# Nanobody mutations against an XRE-family helix-turn-helix domain

The target was the HTH domain of an XRE-family DNA-binding transcriptional regulator from Allisonella histaminiformans.

Target sequence: MNAKELIGEMVNERMAKGWTQYRLAKKSGISREAIAKIERGNRTPNLTTFIVLMGAMGIEIELKKESEKK

Starting nanobody, numbered sequentially: QVQLVETGGGLVQTGGSLRLSCKASGRGFDVYAAGWFRQAPGKERDFVAKINGNGRTTTYADSVKGRFTISRDNASNMVYLLMNNLKPEDTAVYYCAAGLPIKTRLTYESLYLYWGQGTQVTVSS

Folding the sequences together gives this model.
């Protein structure tokens, strides 16, 4: 899964929850303008921004080693 | 941006208890993990405890496990560190920090984005 696909999953989750970009901005503390640019593909989020946006929607990214995945 | 202010430090005798408070301001604090670190004079800053954004998962340094309790109240944007059975080696400046909302056993400082100014805890013999 590449960065574009990960951003797509983020957008899909926002839309599945029925959240506006404004609601995600309020919850995450990331500006609505930044969220809009990210979703349109005009800006690639840094890792921190991506993780915080996902966390705002209740998704915690987990670091797992391959030996722990079965 | 998240801003953090610690209070509740002070002088306490060995065996005593103290509760540190951390007040957060800024949007989205409940998204972040919260942590406590401490730094004794002349030493590196060490991990003490962390709690995830929703308050359900906690992690403690071995040296404080069983004596210290981290908790949070997201309605008031507060994080707490209850310290029981204090020892002279617990003497340090204690820092509150807000970190990335990830599931990890890692306790590195680099996972934490925002830091308070610190509050002094001194445990006398």
């Amino acid at each position: 899964m590449n960065a574009k696909e990960l951003i797509g999953e983020m957008v899909n989750e926002r839309m599945a929850k029925g959240w506006t970009q404004y609601r995600l901005a309020k919850k995450s503390g990331i500006s609505r303008e930044a969220i809009a640019k990210i979703e349109r593909g005009n800006r690639t989020p840094n890792l921190t921004t991506f993780i915080v946006l996902m966390g705002a929607m209740g998704i915690e990214i987990e670091l797992k080693k391959e030996s722990e995945k079965k | 941006q998240v801003q953090l202010v610690e209070t509740g430090g002070g002088l306490v005798q060995t065996g005593g208890s103290l509760r540190l408070s951390c007040k957060a301001s800024g949007r989205g604090f409940d998204v972040y993990a919260a942590g406590w670190f401490r730094q004794a004079p002349g030493k590196e800053r060490d991990f003490v405890a962390k709690i995830n954004g929703n308050g359900r998962t906690t992690t403690y340094a071995d040296s404080v496990k069983g004596r210290f309790t981290i908790s949070r109240d997201n309605a008031s944007n507060m994080v707490y560190l209850l310290m029981n059975n204090l020892k002279p080696e617990d003497t340090a400046v204690y820092y509150c920090a807000a970190g990335l909302p990830i599931k990890t056993r890692l306790t590195y400082e680099s996972l934490y984005l925002y830091w308070g100014q610190g509050t002094q805890v001194t445990v006398s013999s």

All structures and effects on binding were computed by a prediction model, and none was measured.

## CDR1 and the target helices

The first mutant, Y32W in CDR1, left predicted affinity about the same. Tryptophan rested against target V52, as tyrosine had. Binder V31 also reached V52 while binder L100 lost touch with target I51, so the larger ring seemed only to redistribute the packing.

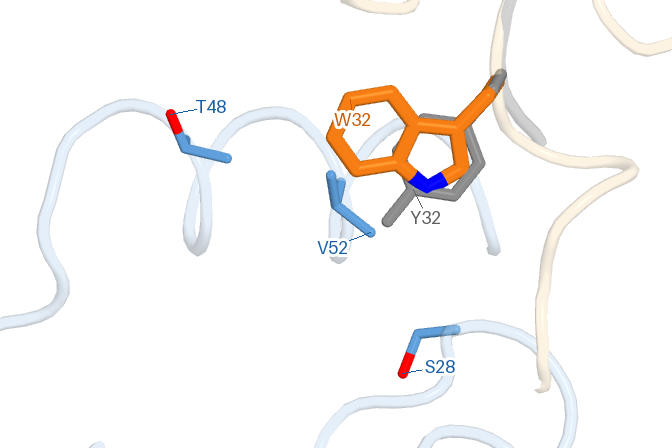
Y32W with target S28, T48 and V52; close-ups show old side chains in gray, new ones in orange and target residues in blue. In every panel, a dashed line is a polar contact in that particular model; the text follows the consensus of the predictions, so the two can differ.

Combining D30W, Y32W and R105T gave stronger predicted binding, and this mutant became the parent. Binder D30 had formed a salt bridge with target K27. W30 instead hydrogen-bonded to that lysine's backbone and packed against K27 and A56. Binder W32 now spanned target T48 and V52, and binder I102 reached target L63. Position 105 in CDR3 had no stable contact either way. Broader nonpolar coverage may have outweighed the lost charge pair, though no mutation could be credited alone.

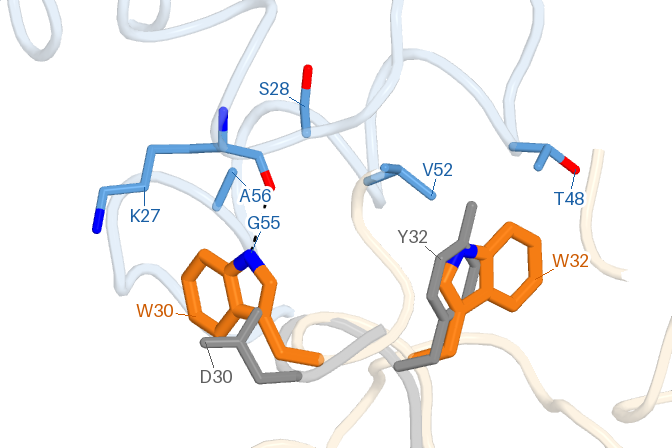
D30W and Y32W with target K27, S28, T48, V52, G55 and A56.

Predicted affinity was lower with R27T and G28T in CDR1. Both original residues had only grazed the target around K26 to G29. Binder T27 made no lasting contact, and T28 leaned on target S28. Meanwhile, binder W30 lost its hydrogen bond, W32 left target T48 and binder K103 left target E60, suggesting that the new contact had shifted the nanobody.

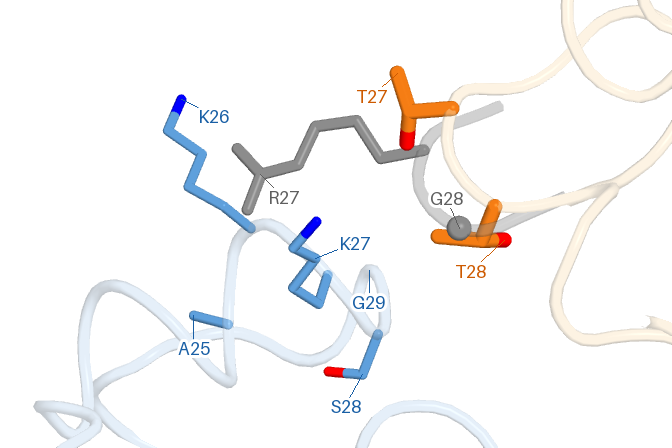
R27T and G28T with target A25, K26, K27, S28 and G29.

G28Q alone made predicted binding far weaker, and the model could not place the nanobody reliably. The glycine had lain close to target K27, S28 and G29. A side chain might have crowded that turn or disfavored a loop shape accessible to glycine.

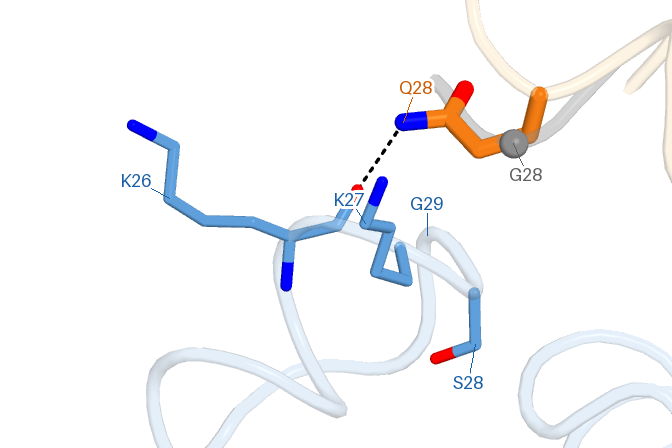
G28Q with target K26, K27, S28 and G29.

## CDR2 and target E60

With T57R in CDR2, predicted affinity was higher. Threonine had made no consistent contact, whereas the longer, positively charged arginine formed a salt bridge with target E60. It apparently added an attraction at no cost to existing contacts, and the mutant became the parent.

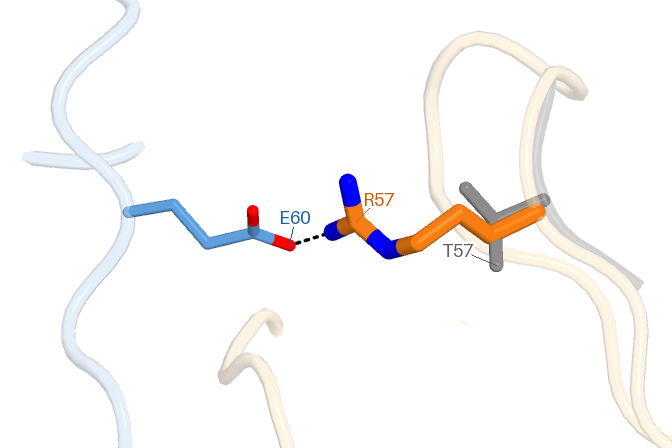
T57R with target E60.

## CDR3 and its neighboring loops

The mutant carrying R27Y in CDR1 with P101F and L106K in CDR3 had much lower predicted affinity. In the parent, binder R27 lay against target K26 and G29, P101 sat on target I51 and V52, and L106 brushed target L63. Replacing a compact, rigid proline with phenylalanine could have disrupted the fit, but no dependable pose emerged to test that idea.

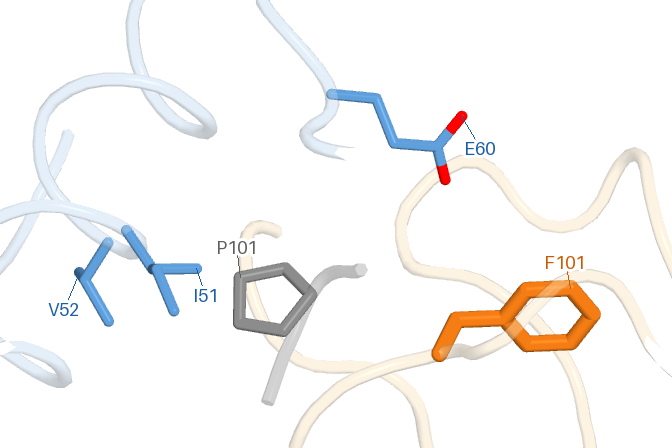
P101F, laid onto the parent's pose, with target I51, V52 and E60.

P101V, K103R and T104G together weakened predicted binding sharply. Besides the proline's packing, this CDR3 stretch had supplied K103, which lay along target E60 and E62 and made backbone-to-backbone hydrogen bonds with target I61 and L63. Binder T104 had just reached L63. The mutant's placement was uncertain; removing proline and adding glycine may have made the loop too flexible.

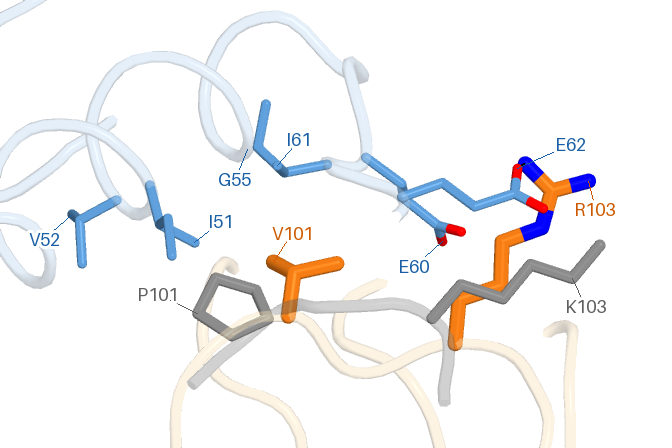
P101V and K103R with target I51, V52, G55, E60, I61 and E62.

R27L in CDR1 made no appreciable difference to predicted affinity and was not kept. Leucine only skimmed target K26, S28 and G29, where arginine had packed against K26 and G29. Losing that packing may have been offset by removing a positive charge near a target lysine.

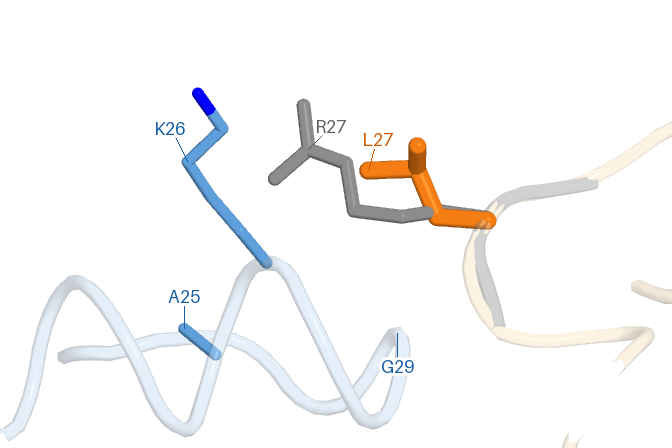
R27L with target A25, K26 and G29.

Predicted binding was far weaker for R57S with I102M. Serine could not maintain the salt bridge to target E60. Binder I102 had fitted against target I51, I61 and L63, but the unbranched, more flexible methionine retained only I51. Binder K103 also lost its E60 contact and its backbone bond to L63, and W32 slipped off target T48. Either mutation could have contributed.

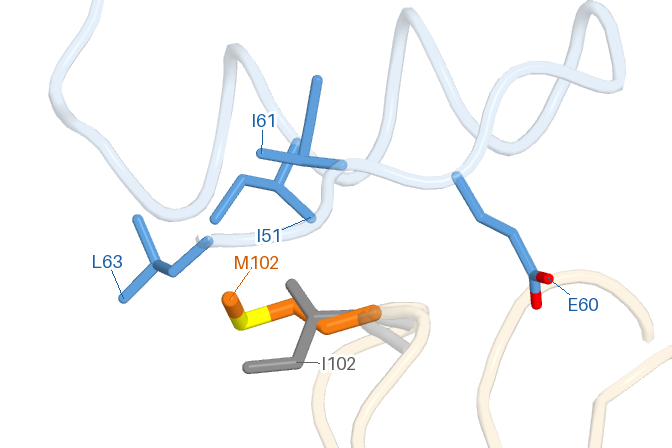
I102M with target I51, E60, I61 and L63.

Changing CDR3 with I102F, K103N and T105Y lowered predicted affinity greatly. No trustworthy pose remained. Phenylalanine may have been too bulky for the isoleucine's hydrophobic site, and asparagine too short to lie along target E60 and E62. Binder T105 had made only a glancing contact with target E68.

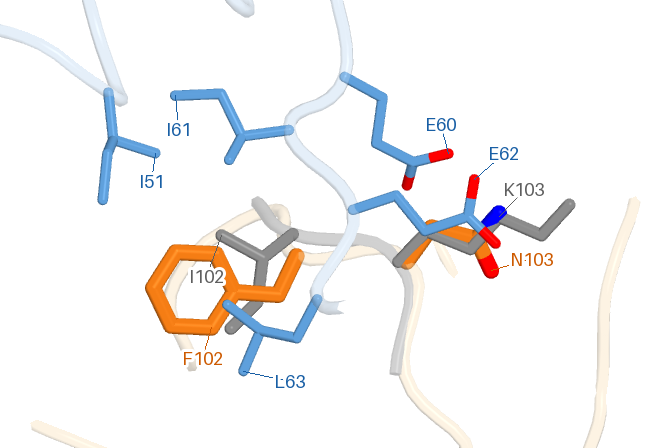
I102F and K103N with target I51, E60, I61, E62 and L63.

R27L paired with L113V in CDR3 strengthened predicted binding, making this the new parent. Binder L27 again only skimmed the target, and the shorter V113 gave up leucine's contact with target T48. Since R27L alone had been neutral, the gain pointed to L113V or the combination, but the contacts did not explain it.

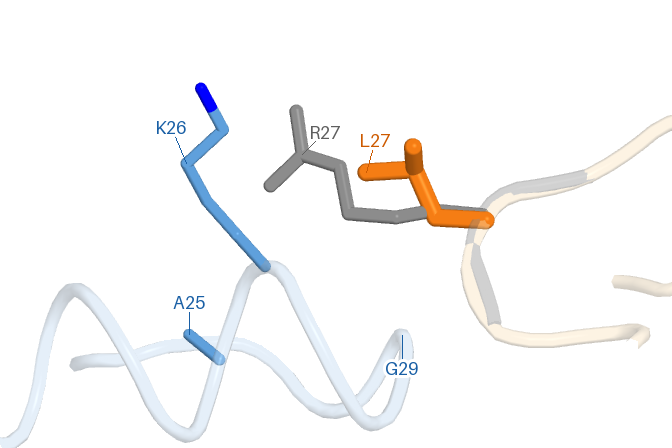
R27L with target A25, K26 and G29.

The reversion R57T in CDR2 gave lower predicted affinity. Threonine again made no stable contact, and the salt bridge with target E60 disappeared. This mirrored the earlier gain and supported a real role for the arginine in the modelled interface.

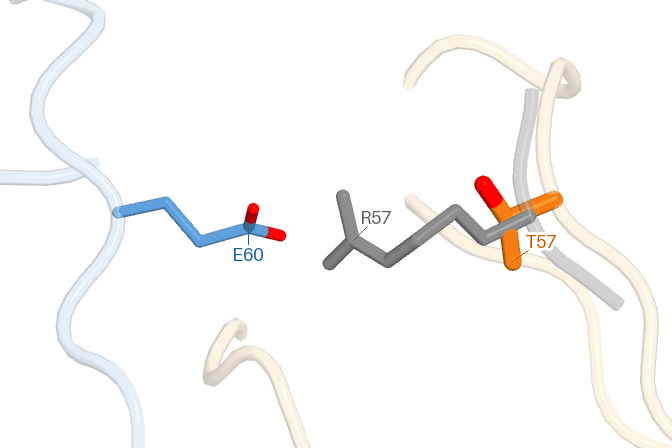
R57T with target E60.

T104N in CDR3 left predicted binding much weaker. In this parent, threonine hydrogen-bonded to the backbone of target L63. Asparagine scarcely reached L63, and the neighboring backbone bond from binder K103 to L63 vanished too. Both side chains are polar, so threonine's particular length and branching probably helped hold the chains in register.

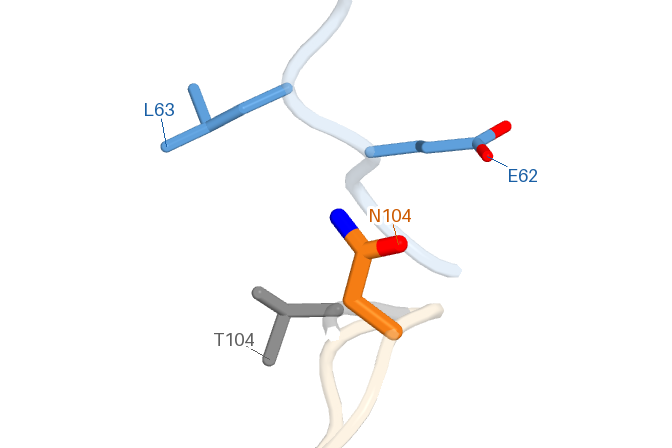
T104N with target E62 and L63.

Predicted affinity was essentially unchanged by L106I, so the parent stayed. Leucine had brushed target K65, and isoleucine brushed target L63 instead. A conservative swap at the margin of CDR3 apparently had little to gain or lose.

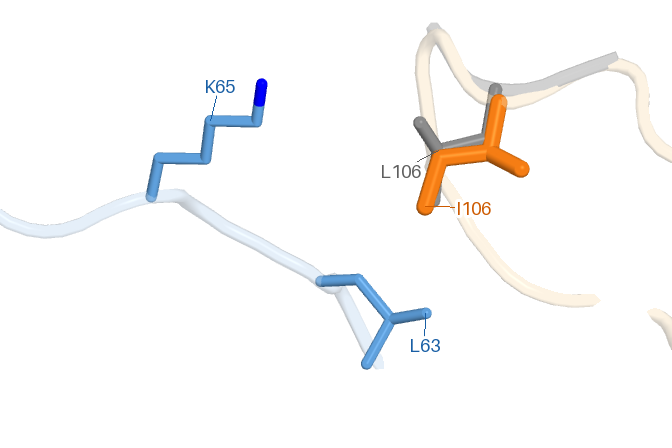
L106I with target L63 and K65.

W30D in CDR1 with K103I in CDR3 produced weaker predicted binding. Aspartate restored the salt bridge to target K27 but gave up tryptophan's packing and hydrogen bond. Binder I103 kept the backbone bonds to target I61 and L63 and still lay along E60 and E62, though without a complementary charge. The contact changes pointed toward position 30, but the lysine's charge could also have mattered.

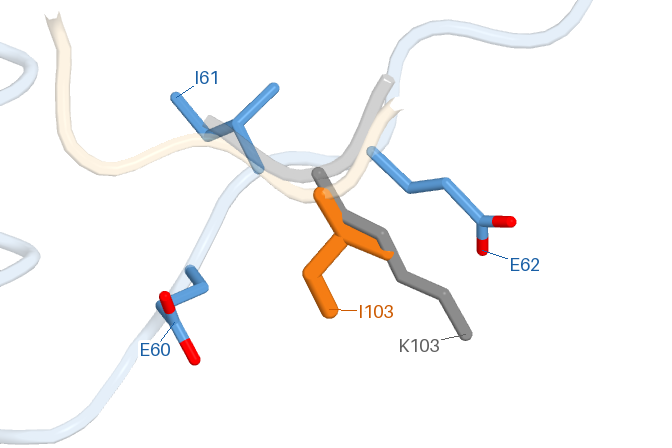
K103I with target E60, I61 and E62.

## CDR1 and the surface around target A56

For V31L, P101V and L106S, predicted affinity was far lower. Binder V31 had nestled against target V52, G55 and A56, with P101 also on V52 and L106 at the periphery. The model found no convincing arrangement for the mutant. Leucine may have overfilled the site, although loss of the proline was again a possible cause.

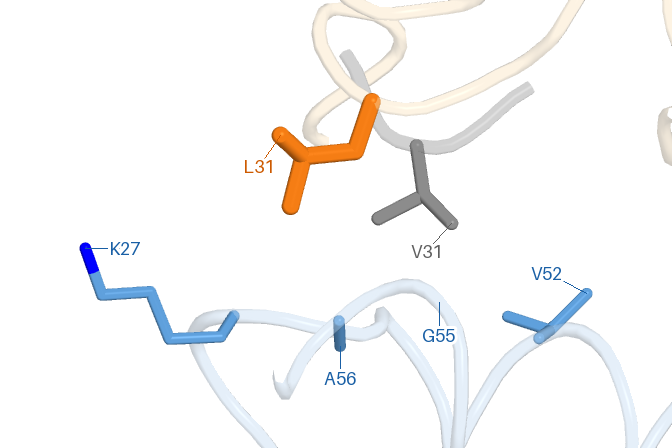
V31L, laid onto the parent's pose, with target K27, V52, G55 and A56.

V31Q by itself weakened predicted binding substantially. Glutamine still touched target V52 and gained a hydrogen bond to the backbone of A56, but lost valine's packing against G55 and A56. The polar contact seemed a poor exchange for a compact nonpolar fit.

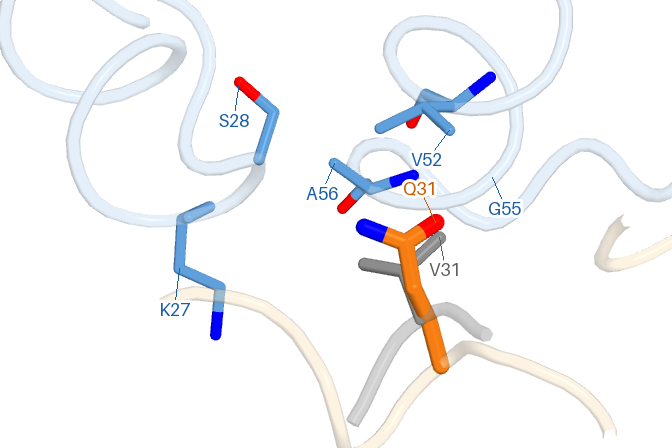
V31Q with target K27, S28, V52, G55 and A56.

G28K, R57N and T104F, spread across the three CDRs, gave much lower predicted affinity. The pose was too uncertain to read. These mutations put a positive side chain near target K26 and K27, removed the charge paired with target E60, and replaced the threonine bonded to target L63. Each position had already proved sensitive on its own.

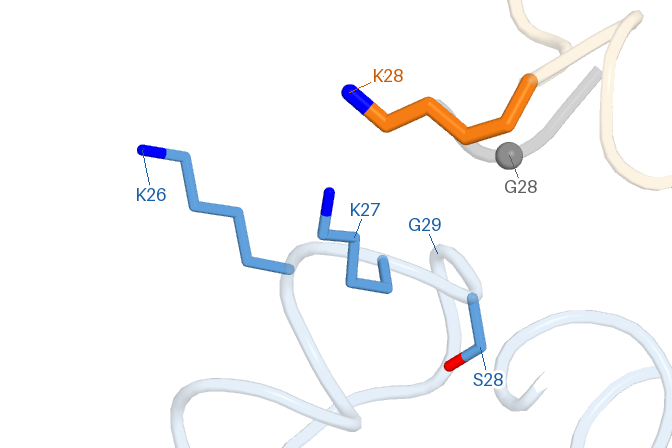
G28K with target K26, K27, S28 and G29.

## What this target wants from a binder

The best design carried R27L, D30W, Y32W, T57R, R105T and L113V. Its predicted binding was far stronger than the starting nanobody's, with moderate confidence in the modelled interface.

Final sequence: QVQLVETGGGLVQTGGSLRLSCKASGLGFWVWAAGWFRQAPGKERDFVAKINGNGRRTTYADSVKGRFTISRDNASNMVYLLMNNLKPEDTAVYYCAAGLPIKTTLTYESLYVYWGQGTQVTVSS

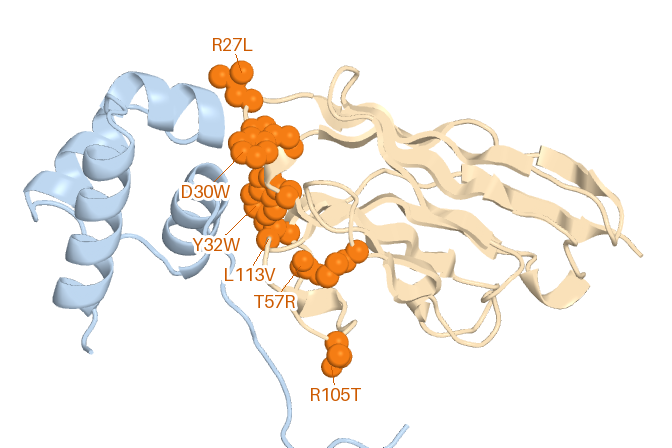
The final complex, with the target in pale blue, the binder in pale orange and side chains that differ from the start as orange spheres.

The predictions favored nonpolar coverage of the target helices. Binder W30 covered target K27 and A56, compact V31 fitted against V52, G55 and A56, and W32 spanned T48 and V52, although Y32W alone was neutral. In CDR3, L100 met target T48, P101 met I51 and V52, and branched I102 bridged I51, I61 and L63.

Along the target's E60 to L63 segment, they favored a long positive side chain at binder 57, backbone pairing through K103, and threonine at 104. Binder positions 27 and 106 tolerated the aliphatic swaps tried singly.

The clearest things to avoid were a side chain at binder G28, a longer polar residue at 31 or 104, and loss of R57. The predictions also favored keeping P101 and I102, although those were only ever changed alongside other mutations.